# Fitting a helical minibinder to a charged surface

How does a small protein grip a surface that is already comfortable in water? The site on our target, a pyridoxamine 5'-phosphate oxidase family protein from Coriobacteriia, mixes acidic and basic side chains with aromatic rings and exposed backbone. Covering a polar group costs it its water, so a binder has to offer something in return.

Target sequence: MRQAGRQLRSTTQLHSVVEACQTVRIACMDEEGPFIVPMSFGYDWADPEEIDADAPRLALWVHSAGVGRKVDAFNREPRVAIEMDVQDGLITGTYACAYSYAYRSIMGTGTIHRIQGIEAKRYGLTRIMQHLAPEASTDFTDQALARANIYCIDVDRFTGKQRA

Starting minibinder, 80 residues: QKQEKKEKKRLYRQFFYIFFDTLKEIRKQAKTKKQENIYEQAREVFARAAREVKKTNSIADIKKIKKKLKKELKKKIQQQ

Backbone model:
């Protein structure tokens, strides 16, 4: 028997899931149908009480190869779904079917934008590095930035879920 | 010194809030204008302001950069 997940309702709980994750799964669409691409990410977060909003705001920064199926899909249909999760450990039980894993997840939808400006690319790469490798240098050359393919996903709506 | 560091953190967080509020406004205009061009310009303006804030420890400079950011973003939205 499967335990039901519980919706995460607090801004603090939602933020902690995003902070704990390193990979976002992006669902996109092309002529062959839907497919999912895992990508490492950095992010920006705004608390709702500080912006007089009913929900927190989330932007995700990702770096991609300049060509390929995902790039074509993003250009063709920039509406995407996103998912990320963190495993919190084994939930034990008396019988094998009662065993499961604790997790926390974020699911949502948004719009992916290709970033062309050098300063915005620098900013996005810096956010990615700060989240994934905070000890790494963020001194990017203009040549490296010009070649980098950076995308930003403005997440329109997202929900959180946990299984304890 | 600790009070100044706390104020710097607060001002820095406000940069994100200004930009997210701007995104909300850009989305309203998407039905009537070239949304992607406005979006790209807003992202570039924000990125420059964020970098300027990182280069200074002056609370007065950060307040000036914040005012400039708000002005530039509103201008980009209105021109489009």
């Amino acid at each position: 028997m499967r335990q039901a997940g519980r919706q995460l309702r607090s801004t603090t709980q939602l933020h902690s899931v995003v902070e704990a994750c390193q990979t976002v799964r992006i669902a996109c669409m092309d002529e062959e149908g839907p497919f999912i691409v895992p990508m490492s990410f950095g992010y920006d977060w705004a608390d709702p009480e500080e912006i007089d909003a009913d929900a927190p705001r989330l932007a995700l920064w990702v770096h991609s190869a300049g060509v390929g199926r995902k790039v074509d899909a993003f250009n063709r249909e920039p509406r995407v779904a996103i998912e990320m999760d963190v495993q919190d450990g084994l939930i034990t039980g008396t019988y094998a079917c009662a065993y499961s894993y604790a997790y926390r997840s974020i699911m949502g939808t948004g719009t992916i934008h290709r970033i062309q400006g050098i300063e915005a690319k620098r900013y996005g790469l810096t956010r990615i590095m700060q989240h994934l490798a905070p000890e790494a240098s963020t001194d990017f050359t203009d040549q490296a930035l010009a070649r980098a393919n950076i995308y930003c996903i403005d997440v329109d709506r997202f929900t959180g879920k946990q299984r304890a | 010194q600790k009070q100044e560091k706390k104020e710097k953190k607060r001002l820095y967080r406000q940069f994100f809030y200004i930009f997210f509020d701007t995104l909300k406004e850009i989305r309203k205009q998407a039905k009537t204008k070239k949304q992607e061009n406005i979006y790209e310009q807003a992202r570039e303006v924000f990125a420059r302001a964020a970098r300027e804030v990182k280069k200074t420890n002056s609370i007065a400079d950060i307040k000036k950069i914040k005012k400039k950011l708000k002005k530039e973003l509103k201008k980009k939205i209105q021109q489009q």

Every structure and outcome here comes from a computational model, and none has been tested experimentally. A script chooses the substitutions, all in the binder. Each variant is built on the best design so far, the incumbent, and its substitutions carry forward only if it does better.

## 1. Arg43Ala and Glu52Lys

Arg43, in the binder's second helix, rests on target Trp61 and forms a salt bridge with target Asp154. Glu52, further along that helix, has no lasting target contact. Does Arg43Ala with Glu52Lys help, hurt or do neither?

Prediction: It hurts badly.

Ala43 only grazes the target, and Lys52 stays free. Binder Tyr39 trades target Asp154 for Ile115, while binder Arg27 picks up the aspartate. Losing the arginine's reach and charge is the likely cause, though the substitutions are not tested separately.

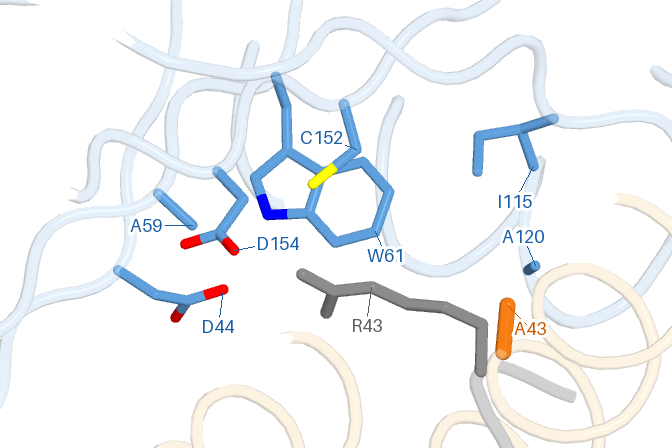
Arg43Ala near target Trp61 and Asp154, with the old side chain gray, the new one orange and target residues blue. Here and below, any dashes link polar atoms that lie close in one sampled model; only those that persist from model to model count as bonds in the text.

## 2. Leu23Tyr and Ala50Met

The binder's Leu23, in helix 1, lies against target Asp154, and its Ala50, in helix 2, against target Tyr123. Would skipping Leu23Tyr with Ala50Met mean missing a better binder?

Prediction: No, modelled binding declines steeply.

No reliable pose emerges. Both side chains grow, so crowding at either position is plausible.

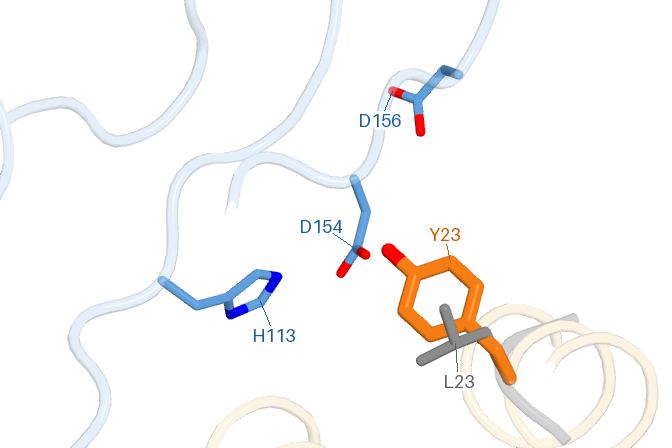
Leu23Tyr, overlaid on the incumbent's pose, near target His113, Asp154 and Asp156.

## 3. Arg51Lys

Binder Arg51, in helix 2, pairs with target Glu119 while leaning on the similarly positive target Arg122. With Arg51Lys, would the binder hold on more firmly?

Prediction: No, it is expected to hold about as firmly as before.

Lysine stops packing against Arg122 but keeps both the salt bridge and the nearby repulsion. Either positive side chain seems adequate, and Arg51 stays.

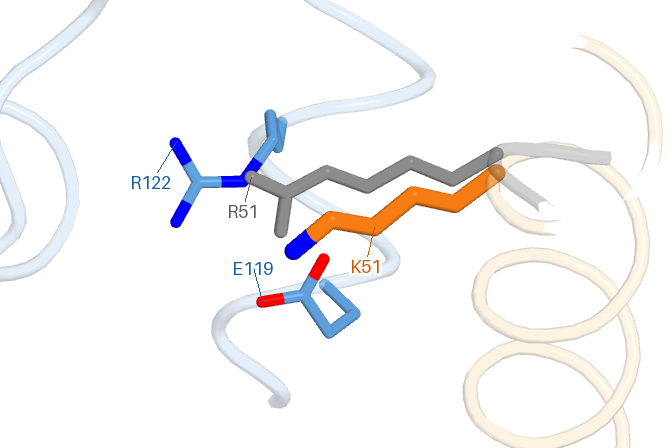
Arg51Lys beside target Glu119 and Arg122.

## 4. Glu40Arg

Binder Glu40, in helix 2, sits against a target loop and hydrogen bonds to its backbone at Gln116 and Gly117. Would Glu40Arg be a step backward?

Prediction: Yes, computed binding worsens greatly.

Arg40 finds no stable partner, and the binder docks differently. A carboxylate accepts hydrogen bonds from backbone NH groups, a job that the longer, hydrogen-donating arginine is unlikely to take over.

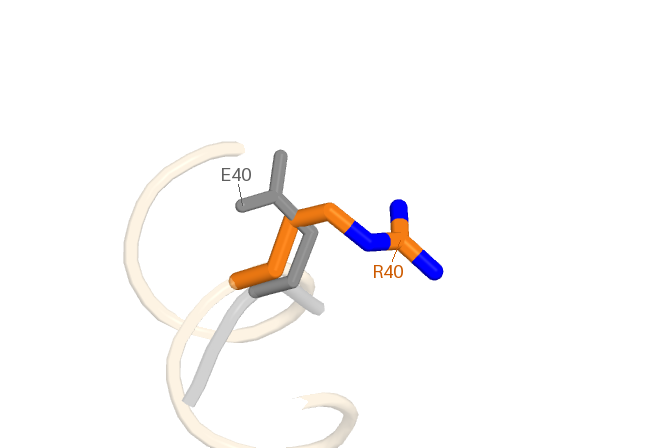
Glu40Arg, with the incumbent overlaid on the variant's pose.

## 5. Phe20Leu and Ala47Lys

Binder Phe20, in helix 1, covers target Ala46 and Arg57. Binder Ala47, in helix 2, nestles against target Glu119, Ala120 and Tyr123. What is the outcome of Phe20Leu with Ala47Lys?

Prediction: Severely impaired binding in the model.

The binder cannot be placed with confidence. Leucine gives up a flat ring, and lysine may overfill the alanine's space, so either could be responsible.

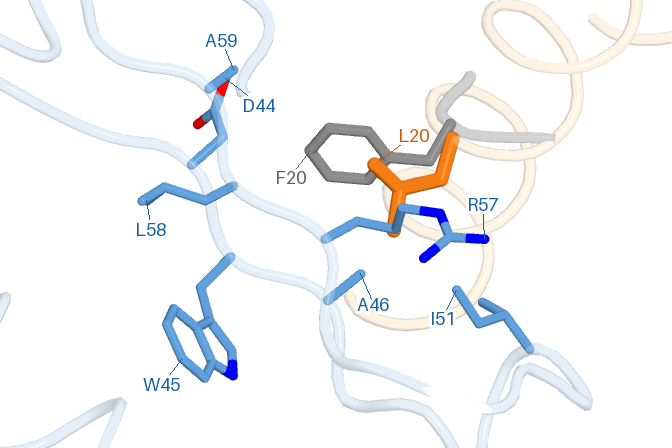
Phe20Leu, overlaid on the incumbent's pose, near target Ala46 and Arg57.

## 6. Phe20His

Here the binder's ring over target Ala46 and Arg57 changes alone. Does Phe20His damage binding?

Prediction: It does; computed binding suffers heavily.

His20 keeps Arg57 but loses Ala46. Among other shifts, binder Arg43 moves off target Trp61 onto Cys152, and binder Tyr39 stops packing against target Asp154. A smaller, more polar ring probably covers this patch less well, unsettling the other helix too.

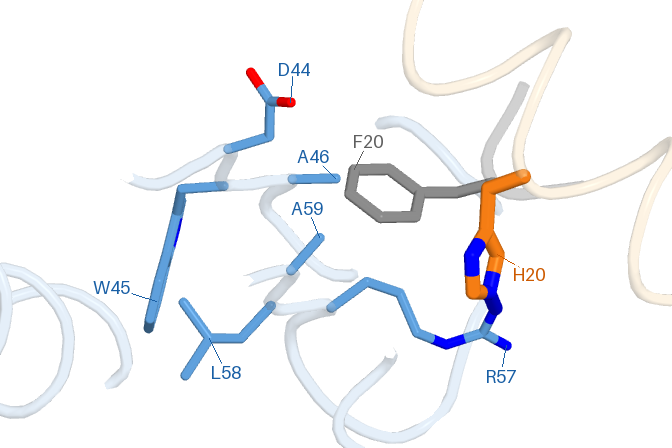
Phe20His among target Asp44, Ala46, Arg57 and Ala59.

## 7. Glu40Gln

Binder Glu40 holds the target backbone at Gln116 and Gly117. Is Glu40Gln helpful, harmful or neutral?

Prediction: Helpful, and this variant becomes the incumbent.

Gln40 still rests on target Gln116 and now hydrogen bonds to the backbone of target Arg114 and Gln116. Glutamine has glutamate's length, but its neutral amide can both donate and accept. That probably suits the loop better than either glutamate or arginine does.

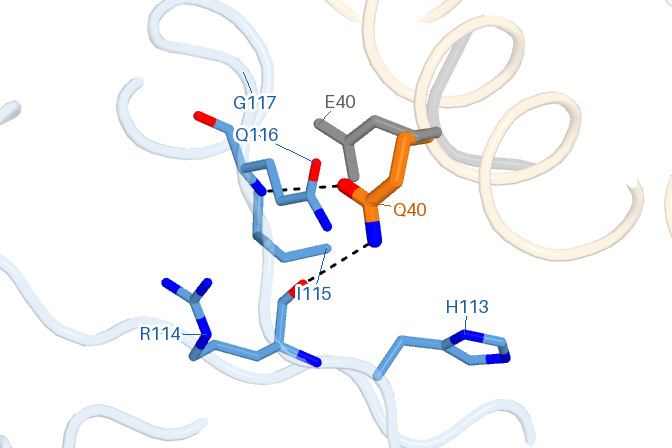
Glu40Gln alongside target Arg114, Gln116 and Gly117.

## 8. Arg13Lys

Binder Arg13, in helix 1, lies against target Glu50 in a salt bridge. Would leaving out Arg13Lys cost us a better binder?

Prediction: No, it is expected to bind about the same.

Lys13 merely brushes target Asp47 and Glu50, which suggests that the bridge contributes little. The incumbent keeps Arg13.

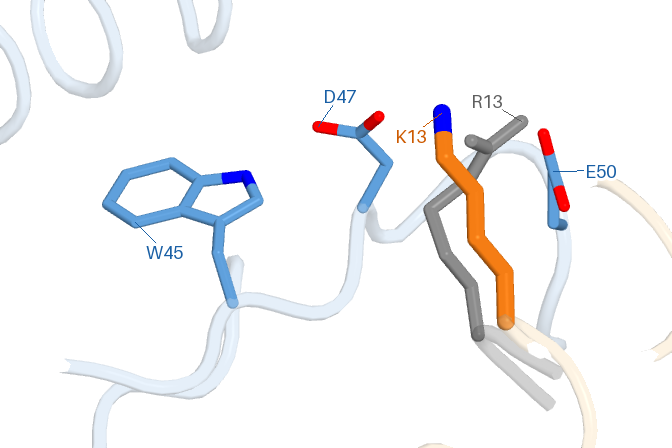
Arg13Lys near target Trp45, Asp47 and Glu50.

## 9. Tyr17Leu

In the incumbent, Tyr17 of helix 1 touches target Ala46, Ile51 and Ala53. Would Tyr17Leu give a firmer hold?

Prediction: No, the modelled hold is much as before.

Leu17 retains only Ile51. A modest hydrophobic contact appears sufficient here, but with nothing gained, Tyr17 remains.

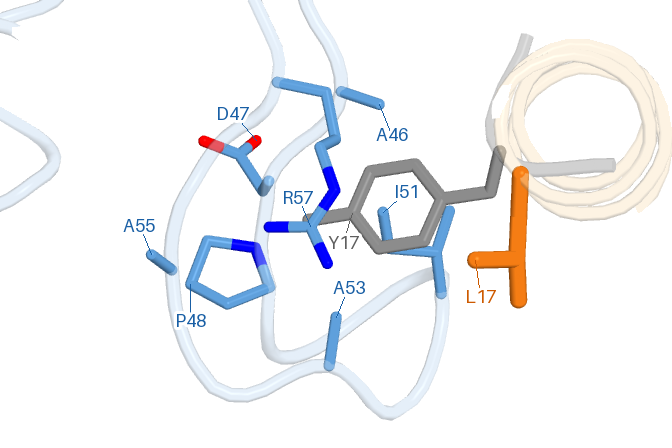
Tyr17Leu near target Ala46, Ile51 and Ala53.

## 10. Arg13Leu and Arg27Ser

Along binder helix 1, Arg13 pairs with target Glu50, while Arg27 now only skims target Asp154 and Asp156. Would Arg13Leu with Arg27Ser be a setback?

Prediction: Yes, a large one.

Neither new residue engages the target, and binder Leu23 slips off Asp154. The lost contacts look modest for such a drop. Removing positive charges that face an acidic surface may also weaken longer-range attraction.

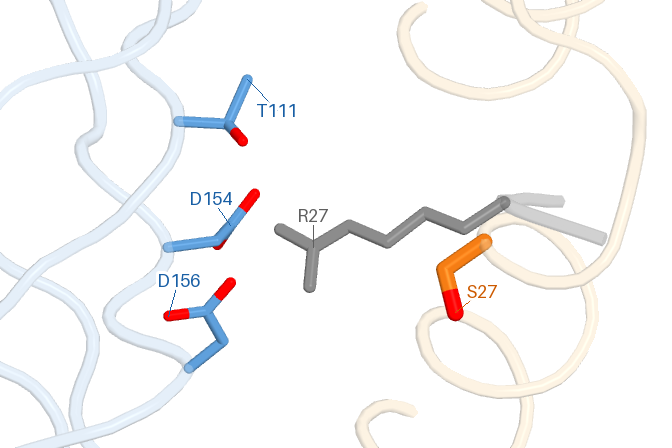
Arg27Ser near target Thr111, Asp154 and Asp156.

## 11. Gln40Arg and Glu44Leu

Binder Gln40 bonds to the target backbone at Arg114 and Gln116. A turn along, binder Glu44 bonds to the backbone of target Ile118, Glu119 and Ala120, where a helix begins. How does binding fare with Gln40Arg and Glu44Leu?

Prediction: It is greatly impaired in the model.

No dependable pose is found. Glutamate suits the free NH groups at a helix's start, which leucine's side chain cannot satisfy. However, arginine at position 40 is already costly in variant 4, so leucine's share is unknown.

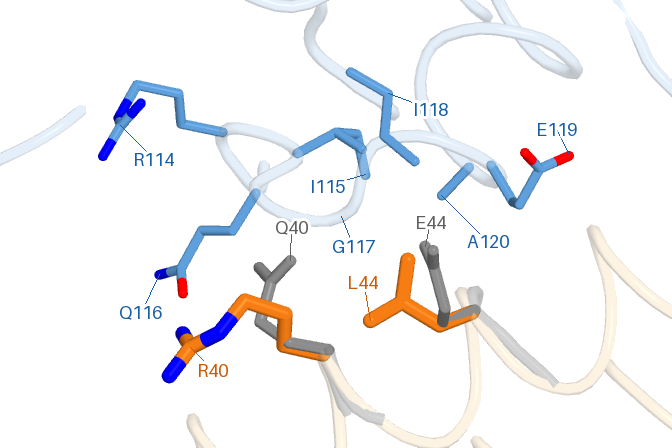
Gln40Arg and Glu44Leu, overlaid on the incumbent's pose, along target Arg114 to Ala120.

## 12. Arg27Lys

Binder Arg27 hovers at the edge of target Asp154 and Asp156. Does Arg27Lys harm binding?

Prediction: It doesn't; computed binding is stable.

Lys27 forms a salt bridge with Asp156, without overall benefit. Positive charge may matter more here than exact pairing. Arg27 stays.

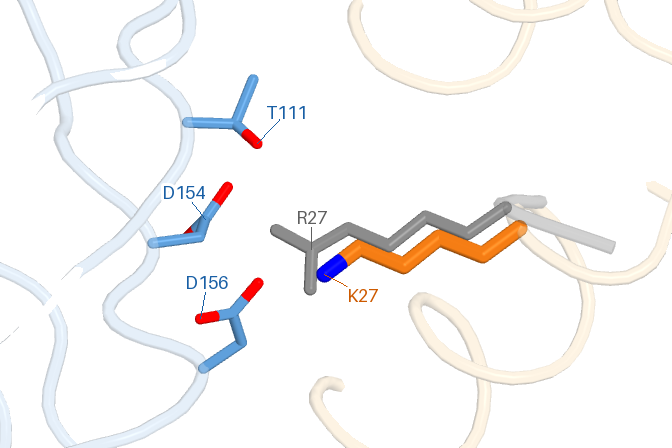
Arg27Lys beside target Thr111, Asp154 and Asp156.

## 13. Arg13Lys and Arg43Gln

Binder Arg13 pairs with target Glu50, and binder Arg43 spans target Trp61 and Asp154. Does Arg13Lys with Arg43Gln help, hurt or make no difference?

Prediction: It hurts a great deal.

Lys13 keeps the salt bridge this time. Gln43 turns to target Ile115 and the neighbouring backbone, while binder Leu23 and Tyr39 lose Asp154. Because Arg13Lys alone is neutral, Arg43Gln is the likely culprit: its new hydrogen bonds seem a poor exchange for the arginine's contacts.

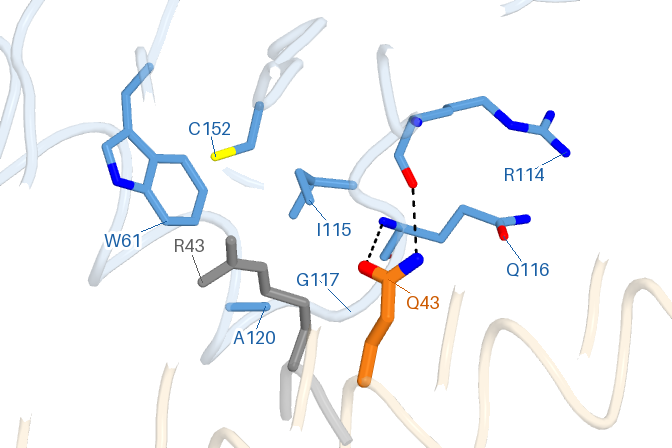
Arg43Gln near target Trp61, Arg114, Ile115 and Gln116.

## 14. Gln40Ala and Arg43Leu

Binder Gln40 holds the target backbone at Arg114 and Gln116, while binder Arg43 meets target Trp61 and Asp154. Would passing over Gln40Ala with Arg43Leu mean overlooking an improvement?

Prediction: No, expected binding falls sharply.

Ala40 loses contact, Leu43 scarcely reaches the target, and binder Tyr39 again releases Asp154. Binder Phe19 moves onto Trp61 and binder Arg27 pairs with Asp154, apparently without making up for the lost polar side chains. Either substitution may contribute.

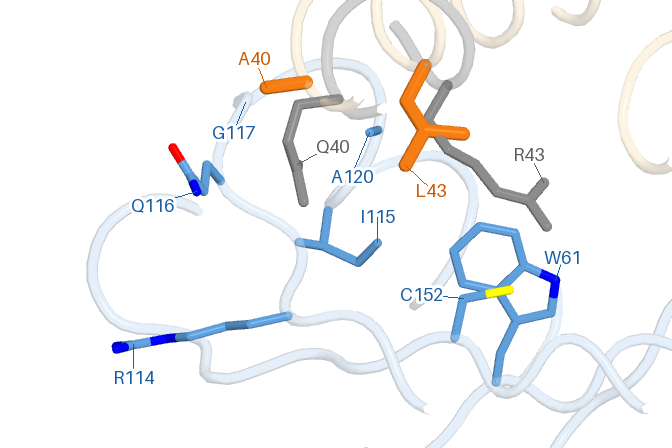
Gln40Ala and Arg43Leu near target Trp61, Ile115 and Gln116.

## 15. Tyr39Phe

Binder Tyr39, in helix 2, lies against target His113 and Asp154 and hydrogen bonds to the latter. Had the binder carried Tyr39Phe, would it grip more firmly?

Prediction: No, far less firmly in the model.

The pose becomes uncertain. Only a hydroxyl is removed, so its bond to Asp154 is probably central to the interface.

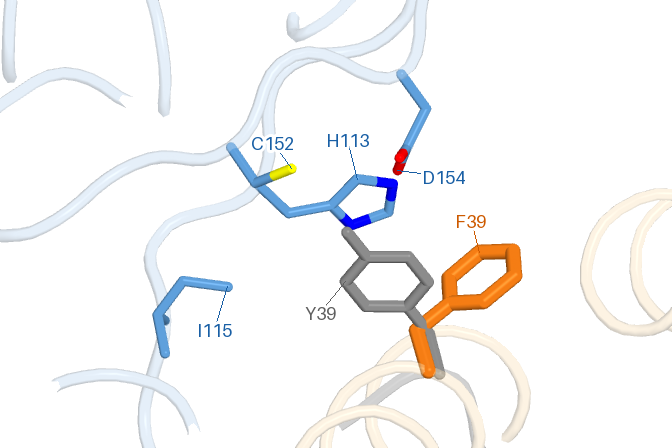
Tyr39Phe, overlaid on the incumbent's pose, beside target His113 and Asp154.

## 16. Phe20Asn

The incumbent's Phe20 rests on target Arg57. Would Phe20Asn move the design backward?

Prediction: Yes, a long way.

Asn20 makes only glancing contact with target Trp45 and Glu50, and the binder settles into a different pose. As with histidine, the result suggests a need for a large, nonpolar ring.

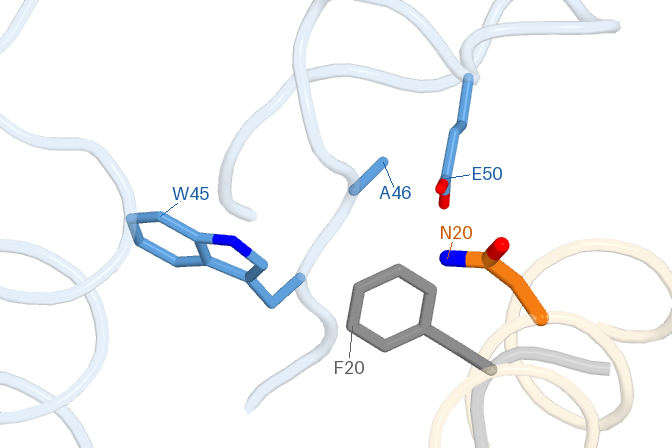
Phe20Asn near target Trp45, Ala46 and Glu50, with the incumbent overlaid on the variant's pose.

## 17. Phe16His and Ala47Leu

Binder Phe16, in helix 1, spreads over target Asp44, Ala46, Arg57, Leu58 and Ala59. Binder Ala47 tucks against target Glu119, Ala120 and Tyr123. What do Phe16His and Ala47Leu do to binding?

Prediction: They impair modelled binding severely.

No trustworthy pose results. Histidine may weaken the ring's packing, or leucine may hold the helices apart. Both variants that enlarge Ala47 do poorly, but each also alters a phenylalanine.

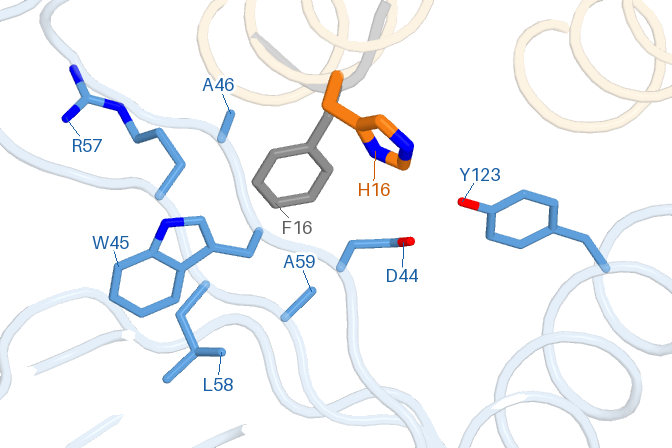
Phe16His, overlaid on the incumbent's pose, near target Asp44, Ala46 and Arg57.

## 18. Ala50Val and Lys76Leu

Binder Ala50 touches target Tyr123, whereas binder Lys76, in helix 3, has no regular target partner. Does Ala50Val with Lys76Leu weaken binding?

Prediction: It doesn't; computed binding improves, and both substitutions are kept.

Val50 still meets Tyr123, Leu76 stays off the interface, and binder Leu23 leaves target Asp154. These contacts do not explain the gain. Valine may cover the ring better, or leucine may stabilise the binder's fold, but neither is tested alone.

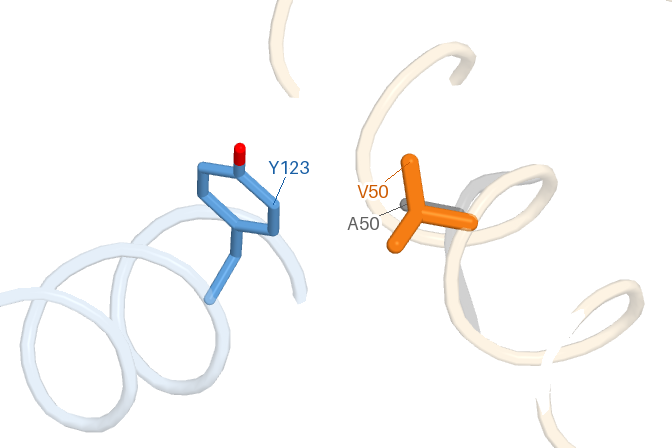
Ala50Val beside target Tyr123.

## What this target wants from a binder

The best design is variant 18, carrying Glu40Gln, Ala50Val and Lys76Leu. It is predicted to be far better than the start, with a confidently modelled interface.

Final sequence: QKQEKKEKKRLYRQFFYIFFDTLKEIRKQAKTKKQENIYQQAREVFARAVREVKKTNSIADIKKIKKKLKKELKKLIQQQ

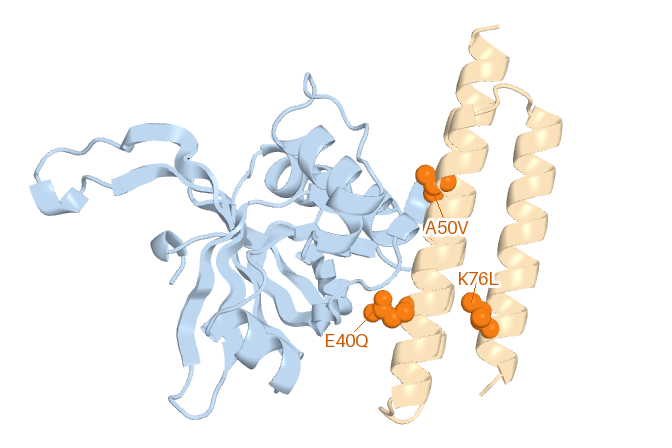
The final complex, with the target pale blue, the binder pale orange and the substituted side chains as orange spheres.

The predictions favor a precise polar core on binder helix 2. Tyr39 offers its hydroxyl to target Asp154, and binder Arg43 pairs with the same aspartate while resting on target Trp61. Glutamine is the best residue tried at binder position 40, facing the loop backbone. Binder Glu44 caps a target helix, though its value is not isolated.

Around that core, they favor phenylalanine at binder position 20. Less certainly, because the evidence comes from paired substitutions, they favor the binder's Phe16, a small Ala47, and Val50 together with Leu76. The edges are more forgiving: binder positions 13, 27 and 51 each accept lysine, and position 17 accepts leucine.

The changes to avoid in the binder, on these predictions, are removing the Tyr39 hydroxyl, replacing Arg43, putting arginine at 40, making Phe20 smaller or more polar, and stripping the positive charge from 13 and 27 together.